# Mutating a nanobody against the septum formation protein Maf

The target was the septum formation protein Maf from Mucorales: MPLELPVWRALANKTVVLASASPRRREILQAMGLQDFKVVPTLEPDENNPAAYDTKAAYVSDTAWMKAKEVWDRCQSDASLPKADVVIGADTVVVFNDTVLEKPKDAAHAVTMLRQLSGHTHTALTGVHILAQDIHYQFVTTTKVTFATLTEDDIQECAYGIQGPAALFVSNIEGDYWNVVGLPQHPLYKQLVELVKEKQWS

The starting nanobody, numbered sequentially and not by an antibody scheme, was: EVQLVESGGGLVQAGGSLGLSCSASGLTRKIFFMGWYRQAPGKQREFVARINYDGYAKYADTVKGRFTISRDNAKNTVYLQMNSLKPEDTAVYYCSSEVSPTDDYWGQGTLVTVSS

All structures and effects on binding were computed, not measured.

1. The first variant combined F32→Y in CDR1 with Y56→D in CDR2, and it ranked worse than the starting design. Originally, F32 lay against target H129, H136 and Q138, while Y56 covered target A57, A58, S61, Q138 and V140. A short, charged aspartate probably suited that largely nonpolar patch poorly, but the variant could not be placed reliably on the target, and either mutation could have been responsible.

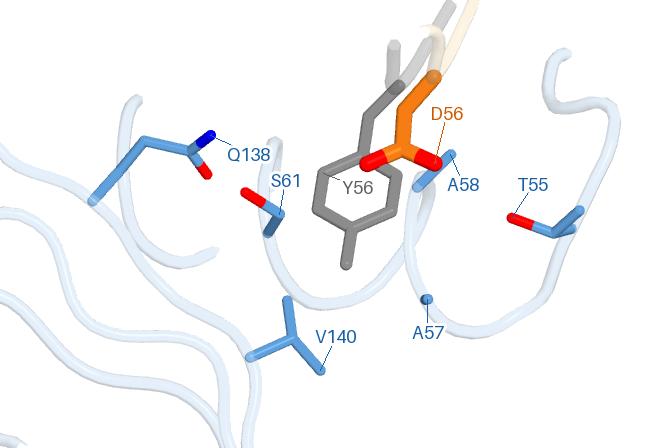
Y56→D near target A57, A58, S61, Q138 and V140, with the old side chain in gray, the new one in orange and target residues in blue. The close-ups each come from a single predicted structure, whose polar contacts are dashed; the text goes by what most predictions agree on, which may be fewer bonds.

2. Together, R29→K in CDR1 and Y56→R were predicted to diminish binding. Lysine kept the salt bridge to target D134 but lost the arginine's packing against it. R56 retained only target A58 from the tyrosine's broad footprint, and the binder's framework residue K64 lost contact with target Y53. Reduced packing was the likely cost.

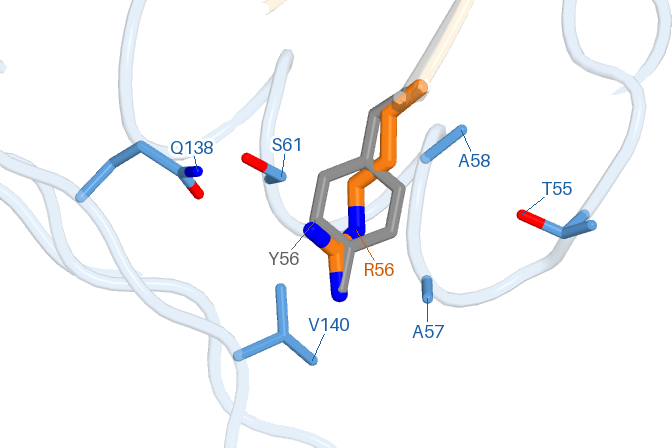
Y56→R beside target A57, A58, S61, Q138 and V140.

3. The CDR2 pair R50→Y and Y59→F was predicted to be strongly deleterious. R50 had formed a salt bridge with target D62 and rested against target W65, while Y59 made a backbone hydrogen bond to target A52. No dependable model of the complex emerged. Since phenylalanine could in principle keep a backbone bond, the lost charge was the more obvious suspect.

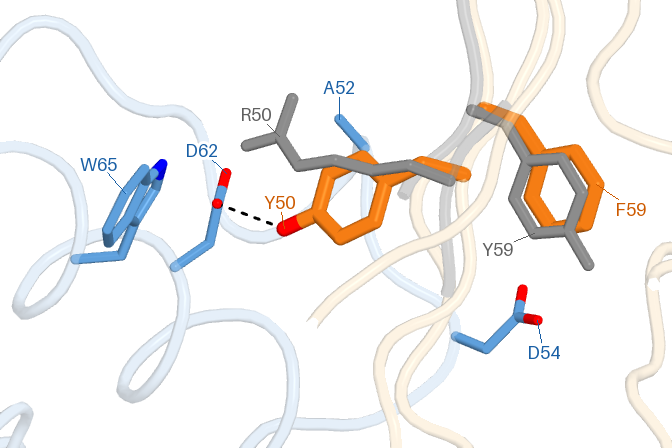
R50→Y and Y59→F with target A52, D54, D62 and W65.

4. With F32→G and D54→K, the nanobody ranked far worse. Glycine removed the ring that had lain on the target's strands, and lysine reversed the charge of a CDR2 residue that had hydrogen-bonded to target Q138. Glycine may also have loosened CDR1, though the variant's position was too uncertain to support a specific explanation.

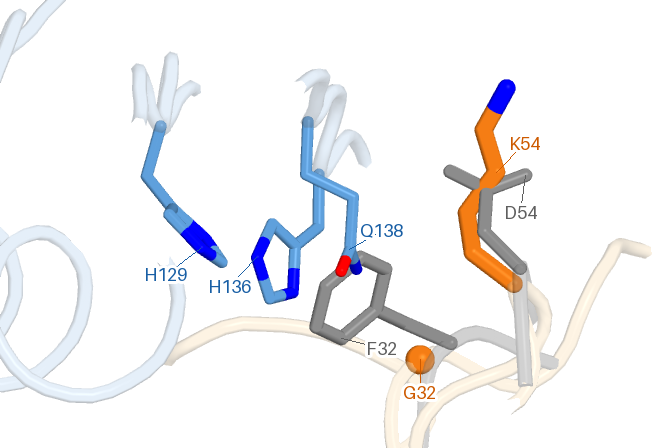
F32→G and D54→K near target H129, H136 and Q138.

5. Pairing R50→K with Y56→Q was predicted to destabilize the complex. The new contacts could not be assigned with confidence. Lysine preserved the positive charge but lacked the flat guanidinium group that can pair with target D62 while lying against W65, and glutamine offered less nonpolar surface than tyrosine. Either difference could have mattered.

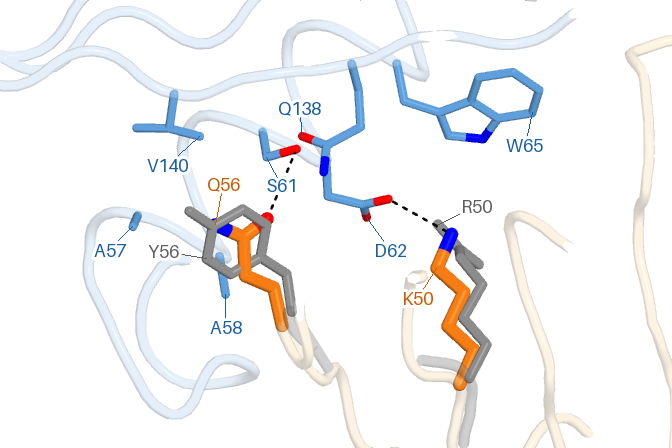
R50→K and Y56→Q among target A57, A58, S61, D62, W65, Q138 and V140.

6. The single mutation R50→N was predicted to be harmful. The shorter, uncharged asparagine made no lasting contact with the target, giving up both the salt bridge to D62 and the packing against W65. With nothing else mutated, this showed that the model favored arginine here, plausibly for its combination of reach and charge.

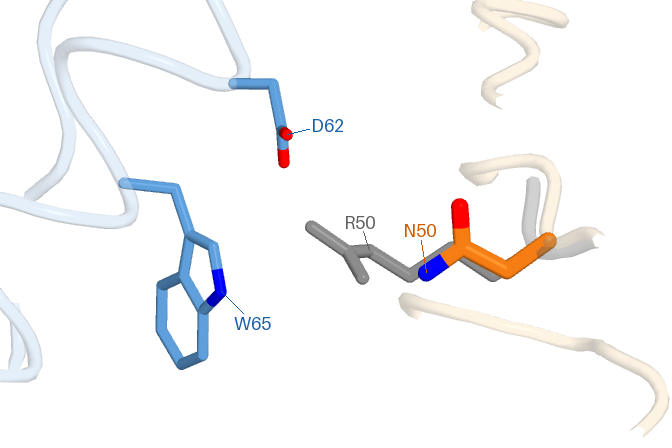
R50→N beside target D62 and W65.

7. A variant carrying F32→V and Y56→K ranked far worse and had no well-defined placement on the target. Two aromatic rings that had met target Q138 and its neighbors were removed at once, so their effects could not be separated. Like the earlier replacements for Y56, lysine seemed a poor match for the target's alanines and V140.

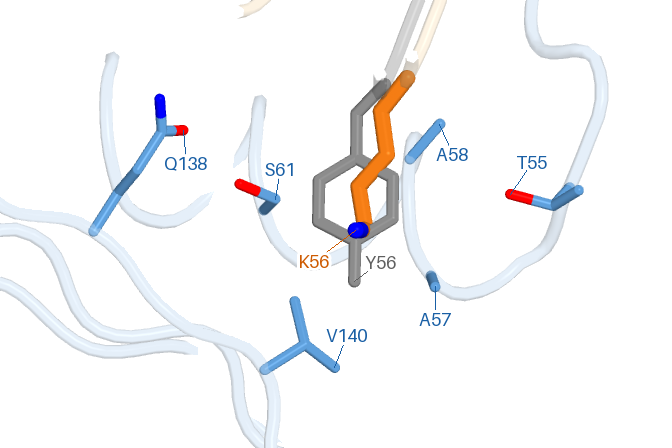
Y56→K with target A57, A58, S61, Q138 and V140.

8. In CDR3, P101→V was predicted to be neutral. Valine reproduced the proline's backbone hydrogen bond to target K69 and its packing against target W72 and L131, although binder F33 lost contact with target H136. Either compact, nonpolar side chain apparently served this site. The starting design remained the current lead.

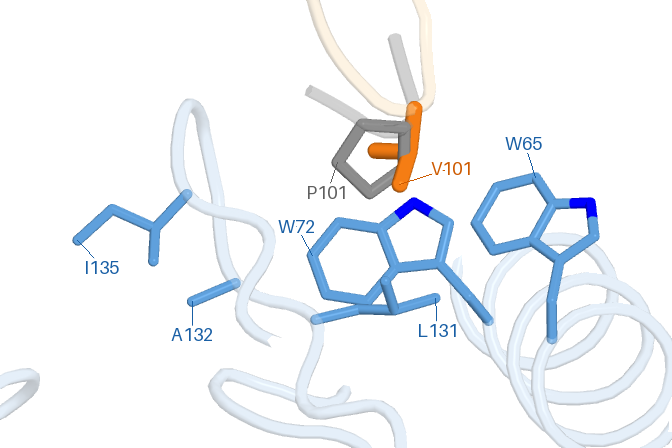
P101→V among target W65, W72, L131, A132 and I135.

9. At the neighboring position, T102→D was predicted to be beneficial. Threonine had only grazed target W72 and Q133, whereas aspartate formed a hydrogen bond with W72. A carboxylate is a good acceptor for the indole NH of tryptophan, and this gain seemingly outweighed the like charge of nearby target D73. The variant became the current lead.

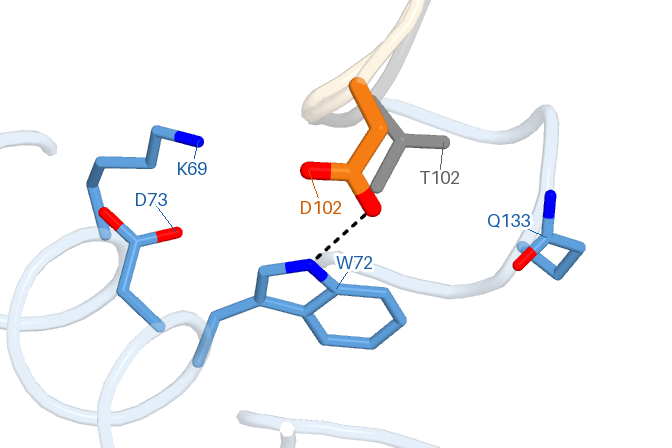
T102→D near target K69, W72, D73 and Q133.

10. The CDR2 mutation N52→S ranked about level with the current lead and was not kept. Asparagine had made only marginal contact with target S61 and Q138, and serine made none consistently, so there was probably little to lose. A hydrogen bond appeared between binder E98 and target H136 without improving the ranking.

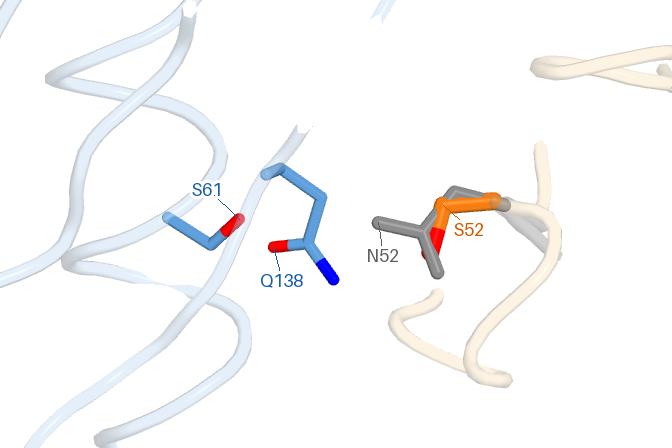
N52→S beside target S61 and Q138.

11. Introducing F32→W with A57→Q in CDR2 was predicted to diminish binding. Tryptophan kept contact with target H136 and Q138 but not H129. Binder position 57, previously at the fringe of the interface, now packed against target D54 and formed backbone hydrogen bonds with it. Binder K58 and K64 also gained hydrogen bonds, but K64 lost its packing against target A52 and Y53, and Y56 lost target Q138. The added bonds apparently did not repay the lost packing.

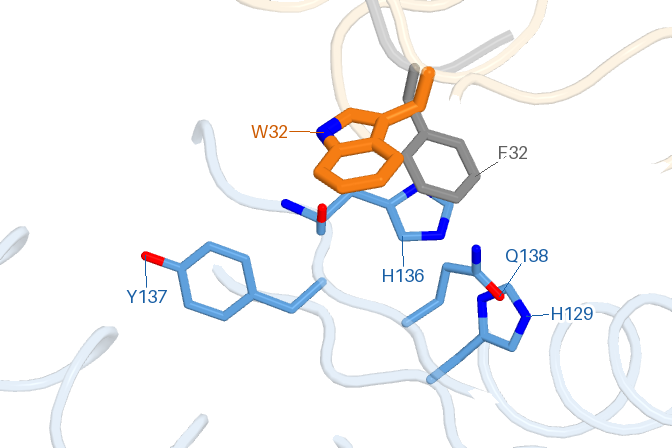
F32→W with target H129, H136, Y137 and Q138.

12. The combination of Y59→H and D102→S was predicted to be deleterious. H59 preserved the backbone bond to target A52, and binder E98 gained a hydrogen bond to target H136, but S102 merely brushed target W72. Losing the aspartate's hydrogen bond was a plausible cost, consistent with variant 9, although the histidine could also have contributed.

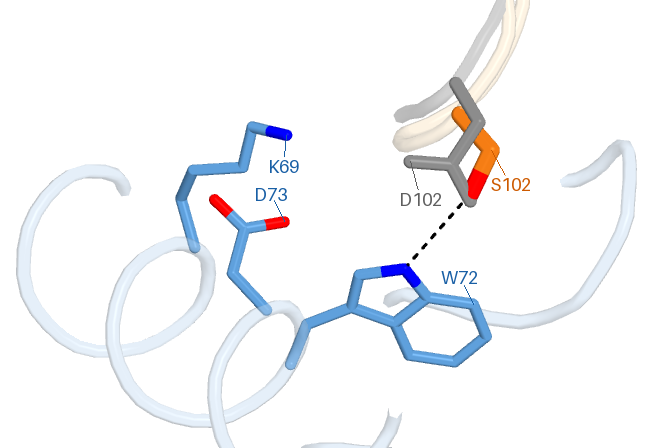
D102→S near target K69, W72 and D73.

13. F32→V, this time with S100→G in CDR3, was predicted to boost binding. Valine retained only target H136, and glycine traded the serine's packing against target D134 for glancing contacts. Elsewhere, binder N52 and E98 gained hydrogen bonds to target Q138 and H136, respectively, and P101 reached target A132, while Y56 lost target S61 and Q138. The smaller residues may have let the loops settle closer to the target's strands, though neither could be credited alone. Both were carried into the current lead.

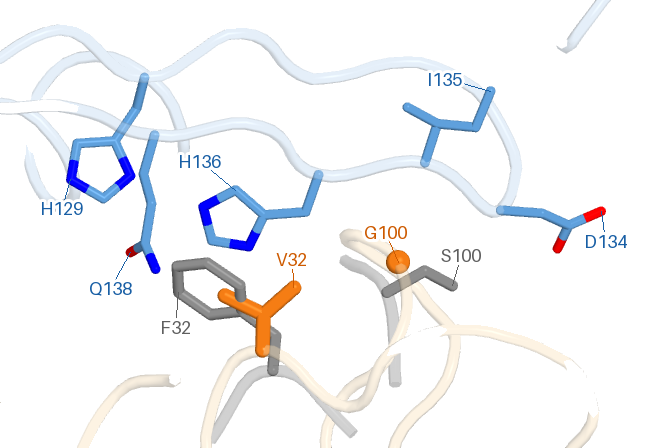
F32→V and S100→G with target H129, D134, I135, H136 and Q138.

14. F33→I in CDR1 together with G100→L was predicted to destabilize the complex severely. Isoleucine still touched target W65 and H136, and leucine added packing against target K69, L131 and H136 and a backbone bond to D134. However, binder P101 lost target A132, and D102 lost the salt bridge to target K69 and the packing against W72 that it had in the current lead. Leucine may have displaced CDR3, or isoleucine may have replaced the ring poorly, but the contacts did not fully explain so large a drop.

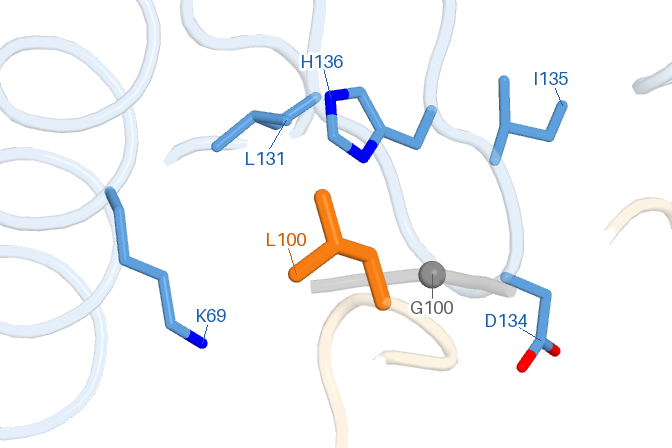
G100→L among target K69, L131, D134, I135 and H136.

15. The CDR2 mutations N52→S and D54→L were jointly predicted to be helpful. Serine maintained the hydrogen bond to target Q138, leucine packed against that residue where aspartate had by now only skimmed it, and binder Y56 regained target S61. The earlier neutral result for N52→S pointed toward leucine's nonpolar surface as the source of the gain, although that test had used a different background. This variant became the current lead.

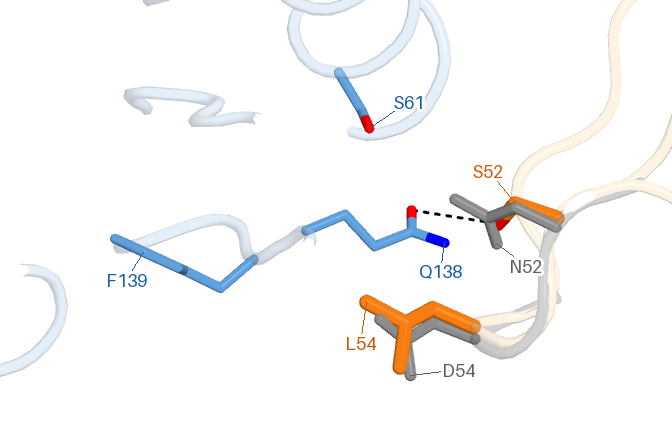
N52→S and D54→L beside target S61, Q138 and F139.

16. A variant with F33→E and the CDR3 mutation D103→W ranked far worse. Tryptophan replaced a like-charge approach to target D134 with packing and a hydrogen bond, which looked favorable in itself. Glutamate, however, gave up the phenylalanine's contacts with target W65 and H136 and scarcely reached Q138. Exchanging a ring for a charge beside those aromatic residues was the likelier cause.

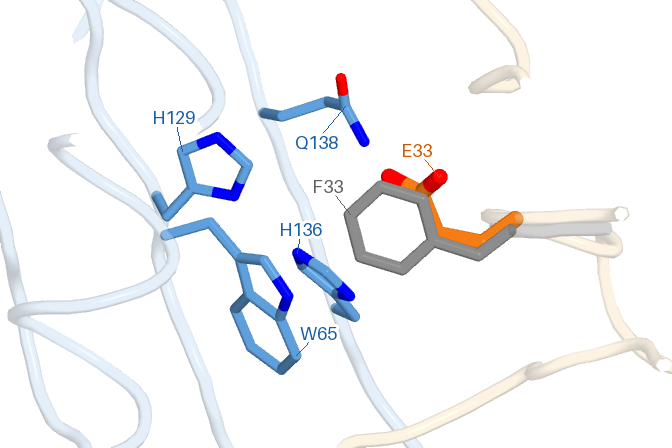
F33→E near target W65, H129, H136 and Q138.

17. Made alone, Y59→H was predicted to be harmful. The backbone hydrogen bond to target A52 disappeared, and binder R29 no longer packed against target D134. Because H59 had kept that backbone bond in variant 12, histidine did not simply preclude it. Tyrosine may have helped to steady this stretch of CDR2, and it was retained.

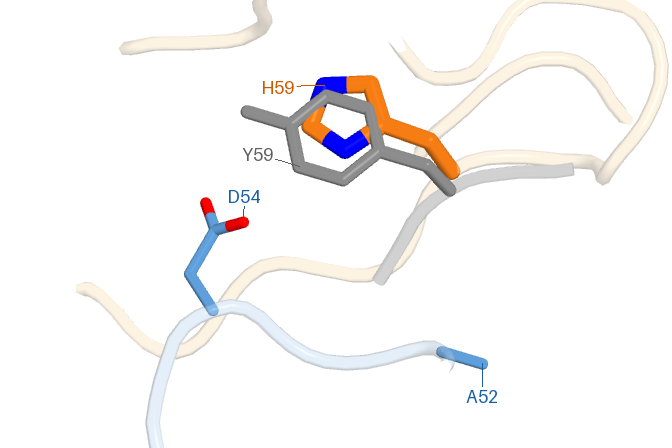
Y59→H with target A52 and D54.

The best design was variant 15, which carried F32→V, N52→S, D54→L, S100→G and T102→D. It ranked far better than the starting nanobody, and its interface was predicted with confidence.

Its sequence was: EVQLVESGGGLVQAGGSLGLSCSASGLTRKIVFMGWYRQAPGKQREFVARISYLGYAKYADTVKGRFTISRDNAKNTVYLQMNSLKPEDTAVYYCSSEVGPDDDYWGQGTLVTVSS

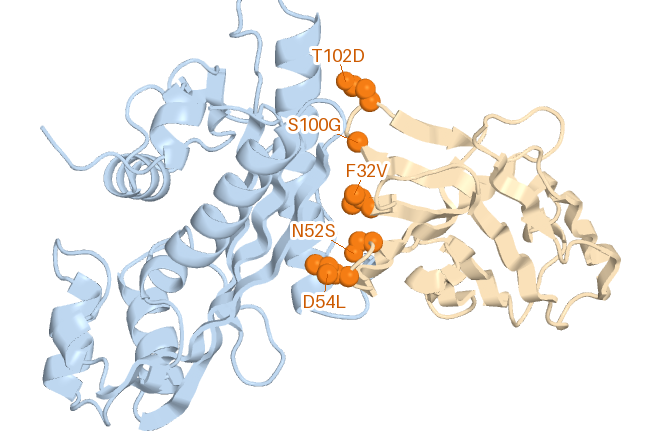
The final complex, with the target in pale blue, the binder in pale orange and the side chains that differ from the start as orange spheres.

Against this target, the predictions favored a binder with aromatic packing flanked by complementary charges. That meant phenylalanine at position 33 against target W65 and H136, tyrosine at 56 over target A57, A58, S61 and V140, and arginine at 50 reaching target D62 and W65. Of these, only position 50 was tested alone. Binder R29, K58 and K64 added salt bridges to target D134, D62 and D54, respectively, and tyrosine was preferred at 59, whose backbone bonded to target A52.

Along the target's strands, the predictions favored small residues at binder positions 32 and 100 in combination, with a small hydrogen-bonding residue at 52 and leucine at 54 meeting target Q138. In CDR3, E98 bonded to target H136, position 101 accepted proline or valine, and aspartate at 102 engaged target W72 and K69. Variants fared worse when they replaced R50 or F33, put charged or polar nonaromatic residues at 56, or introduced histidine at 59. Bulk at 32 or 100 was also suspect: the variants bearing W32 or L100 gained new contacts but disturbed existing ones, and both ranked worse.